The target was the DUF1858 domain-containing protein from Niallia circulans.

Target sequence: MENYYQQKRCYRLAKVLDLNLTILELTTTYPELVSVLKDLGFEKITDPRMMQTAGRIMTIPKGCRMRKISMNTVKQTCIDHGFTIIEERRDTYE

Starting nanobody, numbered sequentially along the chain: QVQLVETGGGLVQPGGSLRLSCTASGFTFGDEFMTWYRQAPGKQRELVAVISDDASKSNYTDSVRGRFTISRDNTKNMVYLQMNSLKPEDTAVYYCNVFGGDSWGQGTQVTVSS

Modelled complex:
């Protein structure tokens, strides 16, 4: 495979759901996630004041654990919307 | 049956300080982000501060940033709000809650007036 094709694929602006980022960071980068996550049970995500406060420290995996939302359902829904998932790397499973 | 009991409110002059306390029960306290809200007369309840379950991260609404500090003690199931440099616009009933919770205590009144 030629370097040109590998470089071209690297420049694709793929949608990446990095589970290590905060909800505010992700929804700022991908505004369509607001409606997707709301429909999955993140109901406060449409409140701008909540996003500027709690959204700056909350992550999708943490929100799922707190609200008992299936992380697998969230991942699959986001994959269906064209996202590639970068998994959470916190020291929970070292 | 989530129960939340807020204490520590009172009457204080502008520039003064108060420390609010909240005792929480009826849920696994150490697994939840905790919040402080306030409600001034005729206004909607607004989020003031949030603290992560392990207290490693916190955040604030802009109007209180630098003046208020949220903290927690997971061994006592308590959350606190240290309020410094109080202003008349901080006058409100203050409530603690679990982030996203819909069960409320009676709140504690803070009145800032000269």
């Amino acid at each position: 495979m030629e370097n040109y094709y590998q470089q071209k694929r690297c420049y694709r602006l793929a949608k990446v759901l990095d589970l290590n980022l905060t909800i505010l960071e992700l929804t700022t980068t991908y505004p369509e996630l607001v409606s997707v996550l709301k429909d999955l049970g993140f109901e406060k995500i449409t409140d701008p004041r909540m996003m500027q406060t709690a959204g700056r420290i909350m992550t999708i995996p943490k929100g799922c654990r707190m609200r008992k939302i299936s992380m697998n359902t969230v991942k699959q829904t986001c994959i269906d919307h064209g996202f590639t998932i970068i998994e959470e790397r916190r020291d929970t499973y070292e | 049956q989530v129960q939340l009991v807020e204490t520590g409110g009172g009457l204080v002059q502008p520039g003064g300080s108060l420390r609010l306390s909240c005792t929480a029960s009826g849920f696994t306290f150490g697994d939840e982000f905790m919040t402080w809200y306030r409600q001034a007369p005729g206004k909607q309840r607004e989020l003031v501060a949030v603290i992560s379950d392990d207290a490693s991260k916190s955040n604030y609404t802009d109007s209180v940033r630098g003046r208020f500090t949220i903290s927690r003690d997971n061994t006592k199931n308590m959350v606190y709000l240290q309020m410094n440099s109080l202003k008349p616009e901080d006058t409100a009933v203050y409530y603690c809650n679990v982030f996203g919770g819909d069960s409320w205590g009676q709140g504690t009144q803070v009145t800032v007036s000269s």

All structures and binding outcomes here were predicted by computer, and none was measured.

## Mutant 1: F33Y

Set against the starting design, its parent, the F33Y mutant was indistinguishable in predicted binding. The binder's Phe33, in CDR1, lay against target Ile57, Met58, Lys62 and Met66. Tyrosine kept those contacts and added a hydrogen bond to the Ile57 backbone, but the binder's Val50 lost contact with target Thr53. Gain and loss may have cancelled, and the parent stayed.

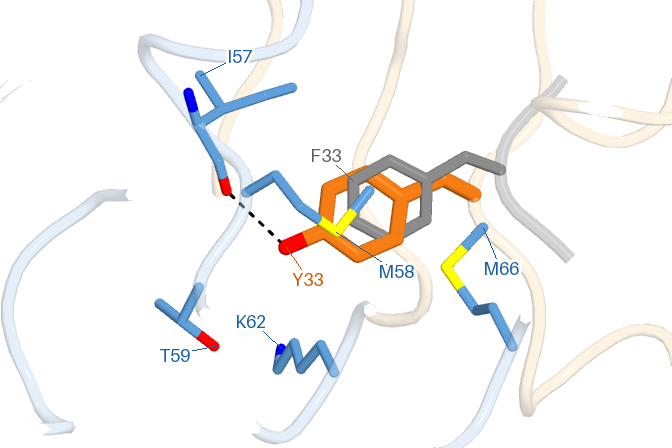
F33Y beside target Ile57, Met58, Lys62 and Met66, with the old side chain gray, the new one orange and target residues blue. These views use one predicted model apiece and draw its polar contacts as dashes; the text goes by what most predictions agree on, which may be fewer bonds.

## Mutant 2: F33I + S58F

The F33I + S58F form was predicted to perform far worse than the parent. It could not be placed reliably on the target. Isoleucine removed the broad ring at binder position 33, while phenylalanine added bulk in CDR2, where Ser58 had only grazed target Ile57. Either swap could have been responsible.

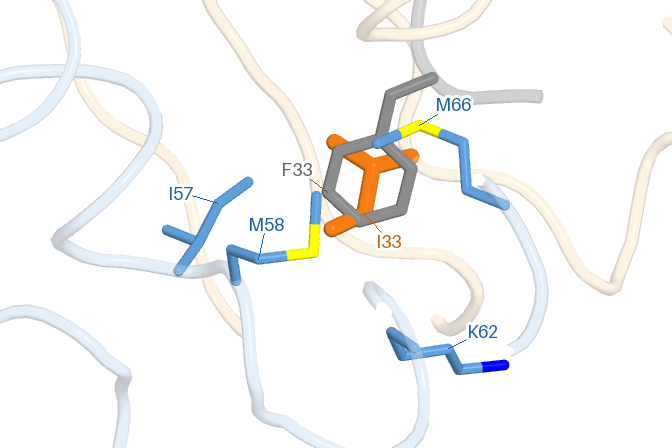
F33I with target Ile57, Met58, Lys62 and Met66.

## Mutant 3: D31E + F33Y

Our model estimated that D31E + F33Y left binding about the same. Tyr33 repeated its earlier exchange of contacts. In CDR1, Asp31 had brushed target Met66, and the longer glutamate also reached Arg65, but too lightly to form a salt bridge. Neither swap was kept.

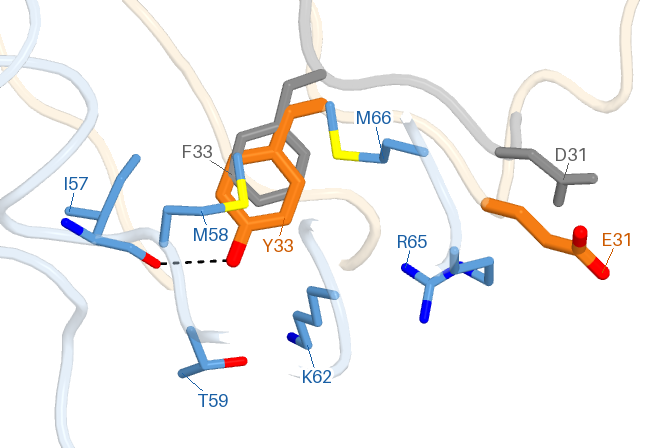
D31E + F33Y near target Ile57, Lys62, Arg65 and Met66.

## Mutant 4: S52N

Grafting S52N onto the parent left its predicted grip essentially unchanged. Serine and asparagine at this CDR2 position both just skimmed target Ile57, whose hydrocarbon side chain offers no hydrogen-bonding partner. The parent was retained.

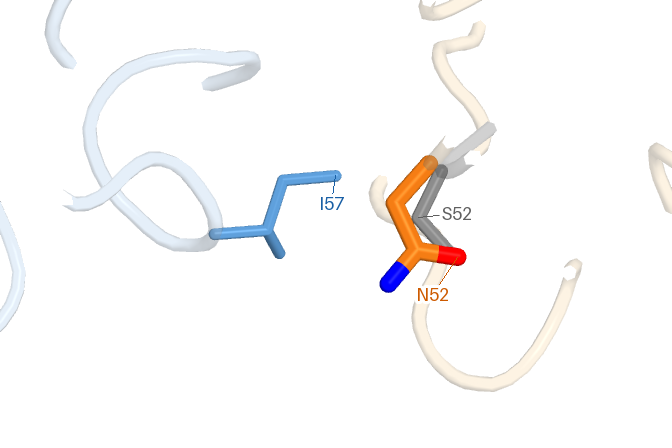
S52N next to target Ile57.

## Mutant 5: V50L

In the V50L mutant, predicted binding was weaker than in the parent. The binder's Val50, in CDR2, had nestled against the target's helical residues Thr53, Ala54 and Ile57. Leucine is also hydrophobic, but longer and differently branched. No dependable binding mode emerged, suggesting that this spot had little spare room.

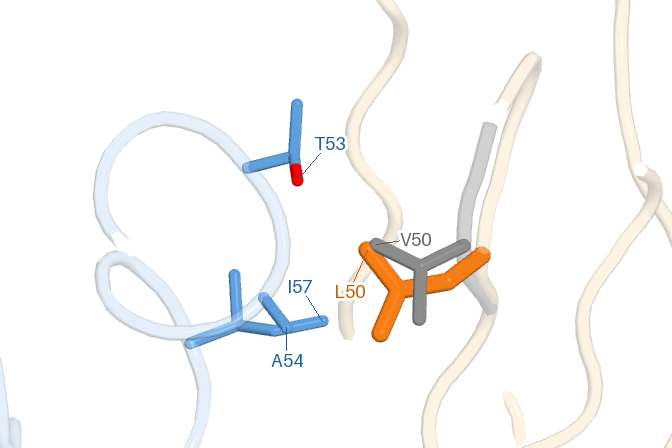
V50L with target Thr53, Ala54 and Ile57.

## Mutant 6: F99P

Compared with the parent, the F99P mutant was far inferior in predicted binding. Phe99, in CDR3, had covered target Met50, Ala54, Met58 and Met66, and its backbone had hydrogen-bonded to Arg67. Proline lacks the ring's reach and constrains the backbone, either of which might explain why the model found no convincing complex.

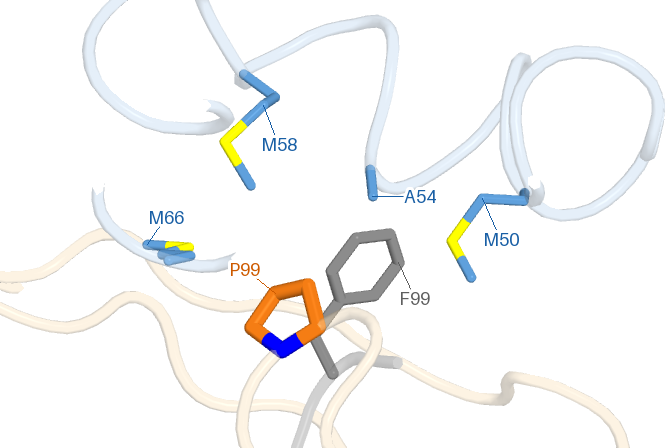
F99P with target Met50, Ala54, Met58 and Met66.

## Mutant 7: F33V

The F33V form performed far worse than the parent in the predictions, and its position on the target became uncertain. Valine was probably too small to span target Ile57, Met58, Lys62 and Met66 as either aromatic ring had. Hydrophobicity alone seemed insufficient at binder position 33.

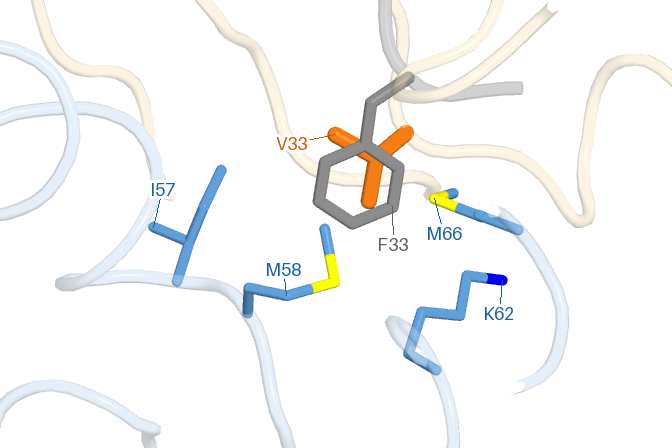
F33V with target Ile57, Met58, Lys62 and Met66.

## Mutant 8: E32Y

Our model estimated that E32Y boosted binding. Glu32, in CDR1, had formed a salt bridge with target Arg67, whereas tyrosine rested on Met66. An exposed salt bridge competes with water and often contributes little, so covering a methionine with an aromatic ring was plausibly worth more. This mutant became the parent.

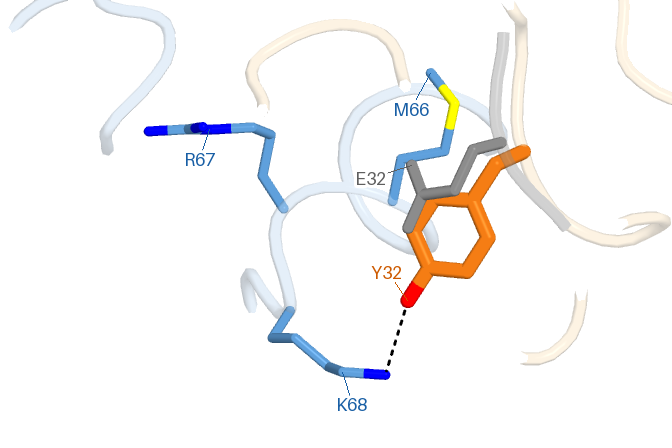
E32Y near target Met66, Arg67 and Lys68.

## Mutant 9: S58V + F99M

Adding S58V + F99M to the parent loosened its predicted grip. Binder Val58, like serine, made only glancing contact with target Ile57. In this parent, Phe99 touched target Met50, Ala54 and Met58, while methionine gave up Met50 and picked up Met66. A flexible chain may have filled the site less well than a rigid ring, though neither swap was tested alone.

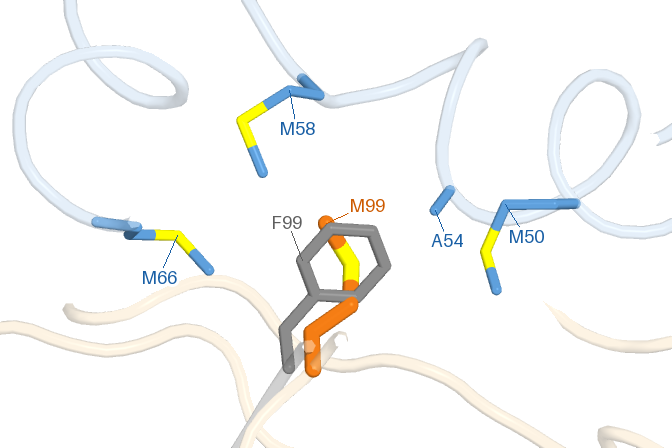
F99M among target Met50, Ala54, Met58 and Met66.

## Mutant 10: F33Y + A55G

In the F33Y + A55G mutant, binding was predicted to be stronger than in the parent. Tyr33 again added a hydrogen bond to the target's Ile57 backbone while preserving the ring's packing. Binder position 55, in CDR2, had no lasting target contact as alanine or glycine. Since F33Y had been neutral earlier, the contacts did not fully explain the gain, and glycine's flexibility or the neighbouring Tyr32 may have mattered. Both swaps were carried forward.

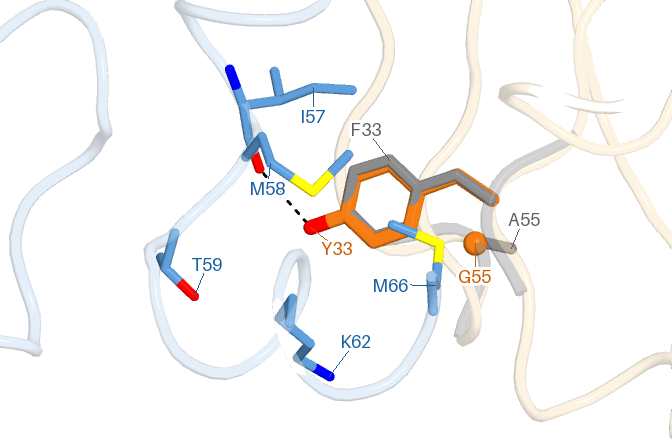
F33Y + A55G, shown with target Ile57, Met58, Lys62 and Met66.

## Mutant 11: D31P + D53S

Set against the parent, D31P + D53S was far inferior in computed binding. The binder's Asp53, in CDR2, had formed a salt bridge with target Lys62, which neutral serine could not replace. Proline may also have distorted CDR1, where Asp31 had lightly touched target Arg65 and Met66. No reliable complex was available to distinguish these explanations.

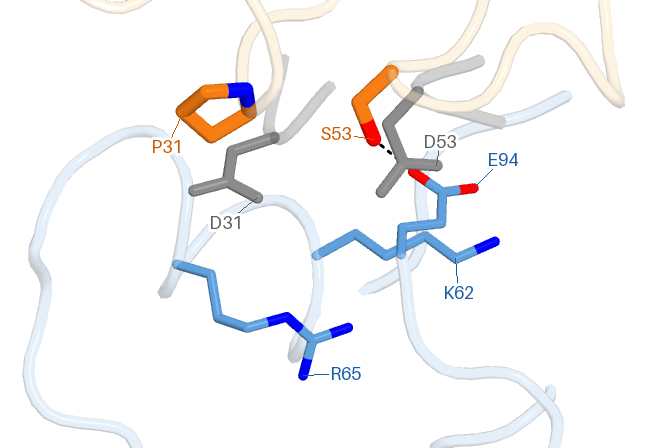
D31P + D53S with target Lys62, Arg65 and Glu94.

## Mutant 12: S52Y + D53E

The S52Y + D53E form was predicted to perform far worse than the parent, with no credible docking arrangement. Glutamate preserved the negative charge at binder position 53, but its extra length may have spoiled the pairing with target Lys62. Alternatively, tyrosine may have crowded target Ile57, which Ser52 had only brushed.

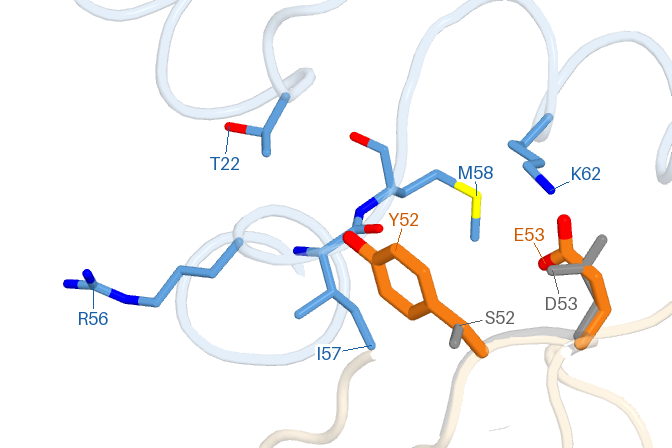
S52Y + D53E laid onto the parent's pose, near target Arg56, Ile57, Met58 and Lys62.

## Mutant 13: D31E

Our model estimated that D31E made no appreciable difference to binding. Both acids at binder position 31 stayed at the fringe of target Arg65 and Met66. A nearby opposite charge did not guarantee a salt bridge, and the swap was dropped.

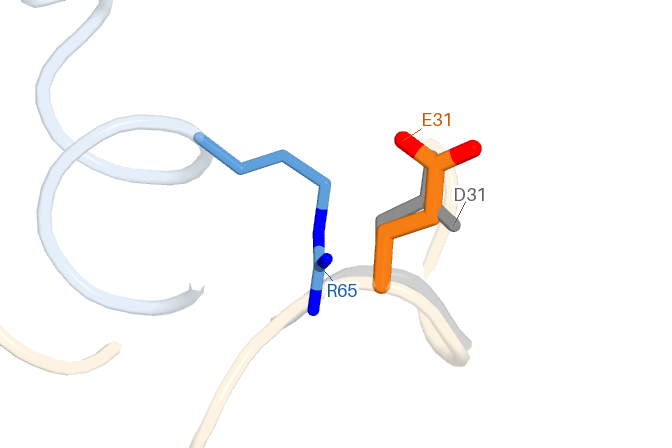
D31E beside target Arg65.

## Mutant 14: D53K + N59M

Grafting D53K + N59M onto the parent greatly loosened its predicted grip and left its placement unresolved. Lysine put a positive charge where the binder had paired with target Lys62. Asn59, also in CDR2, had leaned on target Thr53 and hydrogen-bonded to the backbone of Gln52 and Thr53, bonds that methionine's side chain could not reproduce. Either loss could have been costly.

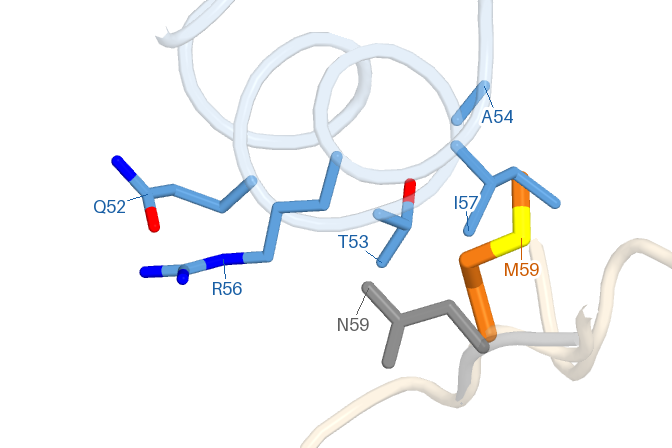
N59M laid onto the parent's pose, beside target Gln52, Thr53, Arg56 and Ile57.

## Mutant 15: S52N + G100A

In the S52N + G100A mutant, modelled binding was stronger than in the parent. Binder Asn52 still only skimmed target Ile57. In CDR3, Gly100 had scarcely reached Lys44 in a target loop, whereas alanine packed against it, as a methyl group can along lysine's hydrocarbon stem. Because S52N alone had been neutral in an earlier parent, G100A was the likelier contributor, although it was never tested alone. Both swaps entered the parent.

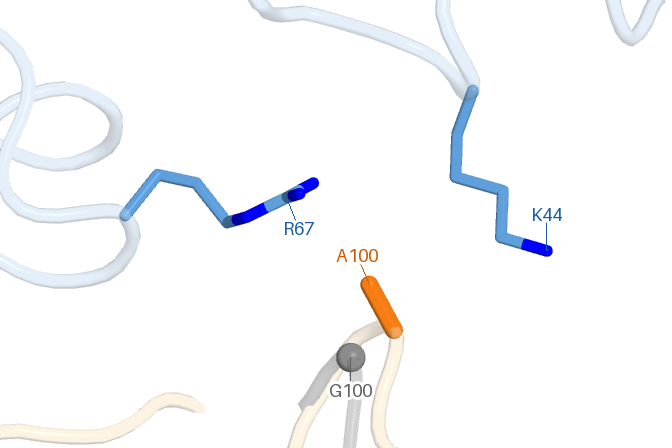
G100A near target Lys44 and Arg67.

## Mutant 16: Y32E + A100G

Compared with the parent, Y32E + A100G was far inferior in predicted binding. These swaps restored two starting residues. Binder Glu32 only grazed target Met66 and did not regain its Arg67 salt bridge, while Gly100 made just faint contact with target Lys44 and Arg67. The result supported the value of the two packing contacts together, without separating their shares.

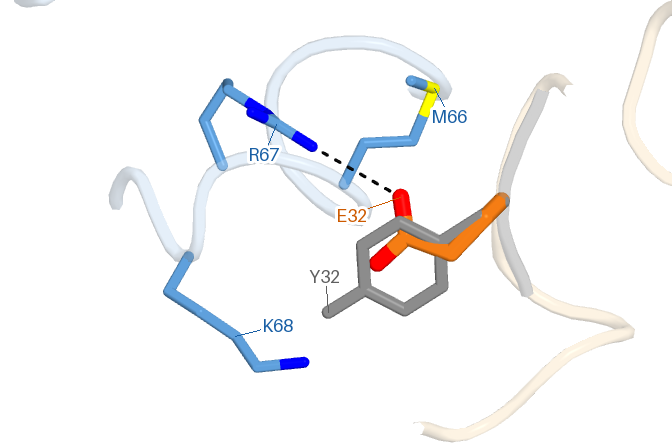
Y32E near target Met66, Arg67 and Lys68.

## Mutant 17: Y33R + D53P

The Y33R + D53P form performed far worse than the parent in the model, which could not position it with confidence. Arginine replaced the binder's well-packed Tyr33 with a positive charge near target Lys62. Proline removed Asp53, which in this parent lay against target Lys62 and formed salt bridges with both Lys62 and Arg65. Lost packing, repulsion and loop strain were all possible causes.

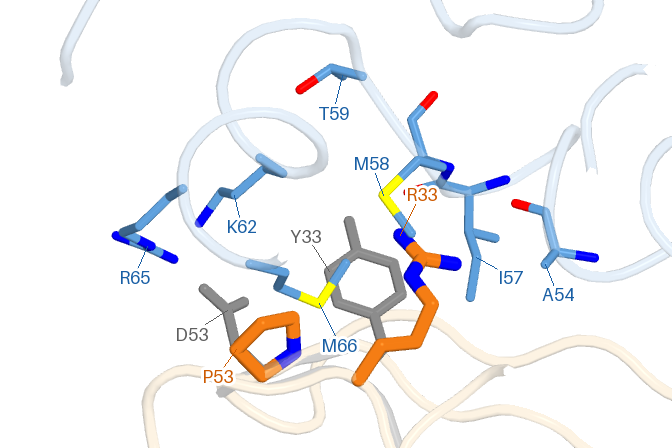
Y33R + D53P laid onto the parent's pose, near target Ile57, Met58, Lys62, Arg65 and Met66.

## Mutant 18: D53Y + S58I

Our model estimated that D53Y + S58I sharply diminished binding, and it gave no trustworthy complex. Tyrosine could not replace the binder's salt bridges to target Lys62 and Arg65, while isoleucine enlarged Ser58, a marginal neighbour of target Ile57. Every mutant lacking Asp53 had fared far worse, which pointed to that residue's importance, although each also carried a second swap.

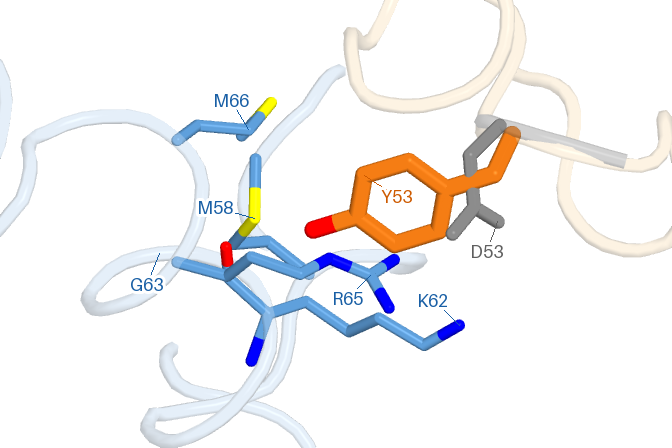
D53Y laid onto the parent's pose, near target Met58, Lys62, Arg65 and Met66.

## What the predictions favored

The best design was mutant 15, carrying E32Y + F33Y + S52N + A55G + G100A. Its predicted binding was far better than that of the starting nanobody, and its modelled interface was moderately confident.

Final sequence: QVQLVETGGGLVQPGGSLRLSCTASGFTFGDYYMTWYRQAPGKQRELVAVINDDGSKSNYTDSVRGRFTISRDNTKNMVYLQMNSLKPEDTAVYYCNVFAGDSWGQGTQVTVSS

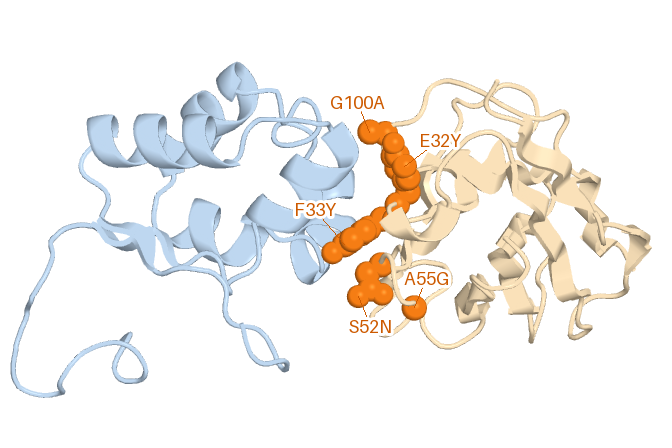
The final complex, with the target pale blue, the binder pale orange and side chains that differ from the start as orange spheres.

The predictions favored aromatic cover for the target's methionine-rich surface. Binder position 33 needed a ring across Ile57, Met58, Lys62 and Met66, Tyr32 added packing on Met66, and Phe99 covered Met50, Ala54 and Met58. Smaller hydrophobic side chains completed the fit: Val50 against target Thr53, Ala54 and Ile57, and probably Ala100 against Lys44. The binder's framework Leu47, on target Met50 and Thr53, and its Lys57, on target Ile57, were never varied.

Among polar contacts, the predictions favored keeping the binder's Asp53 opposite target Lys62 and Arg65, and Asn59 against the target backbone at Gln52 and Thr53, though both were changed only in double swaps. Conservative swaps at binder positions 31 and 52 made little predicted difference. The changes to avoid were a small aliphatic residue at binder position 33, leucine at 50, proline at 99 and, less certainly, any replacement of Asp53.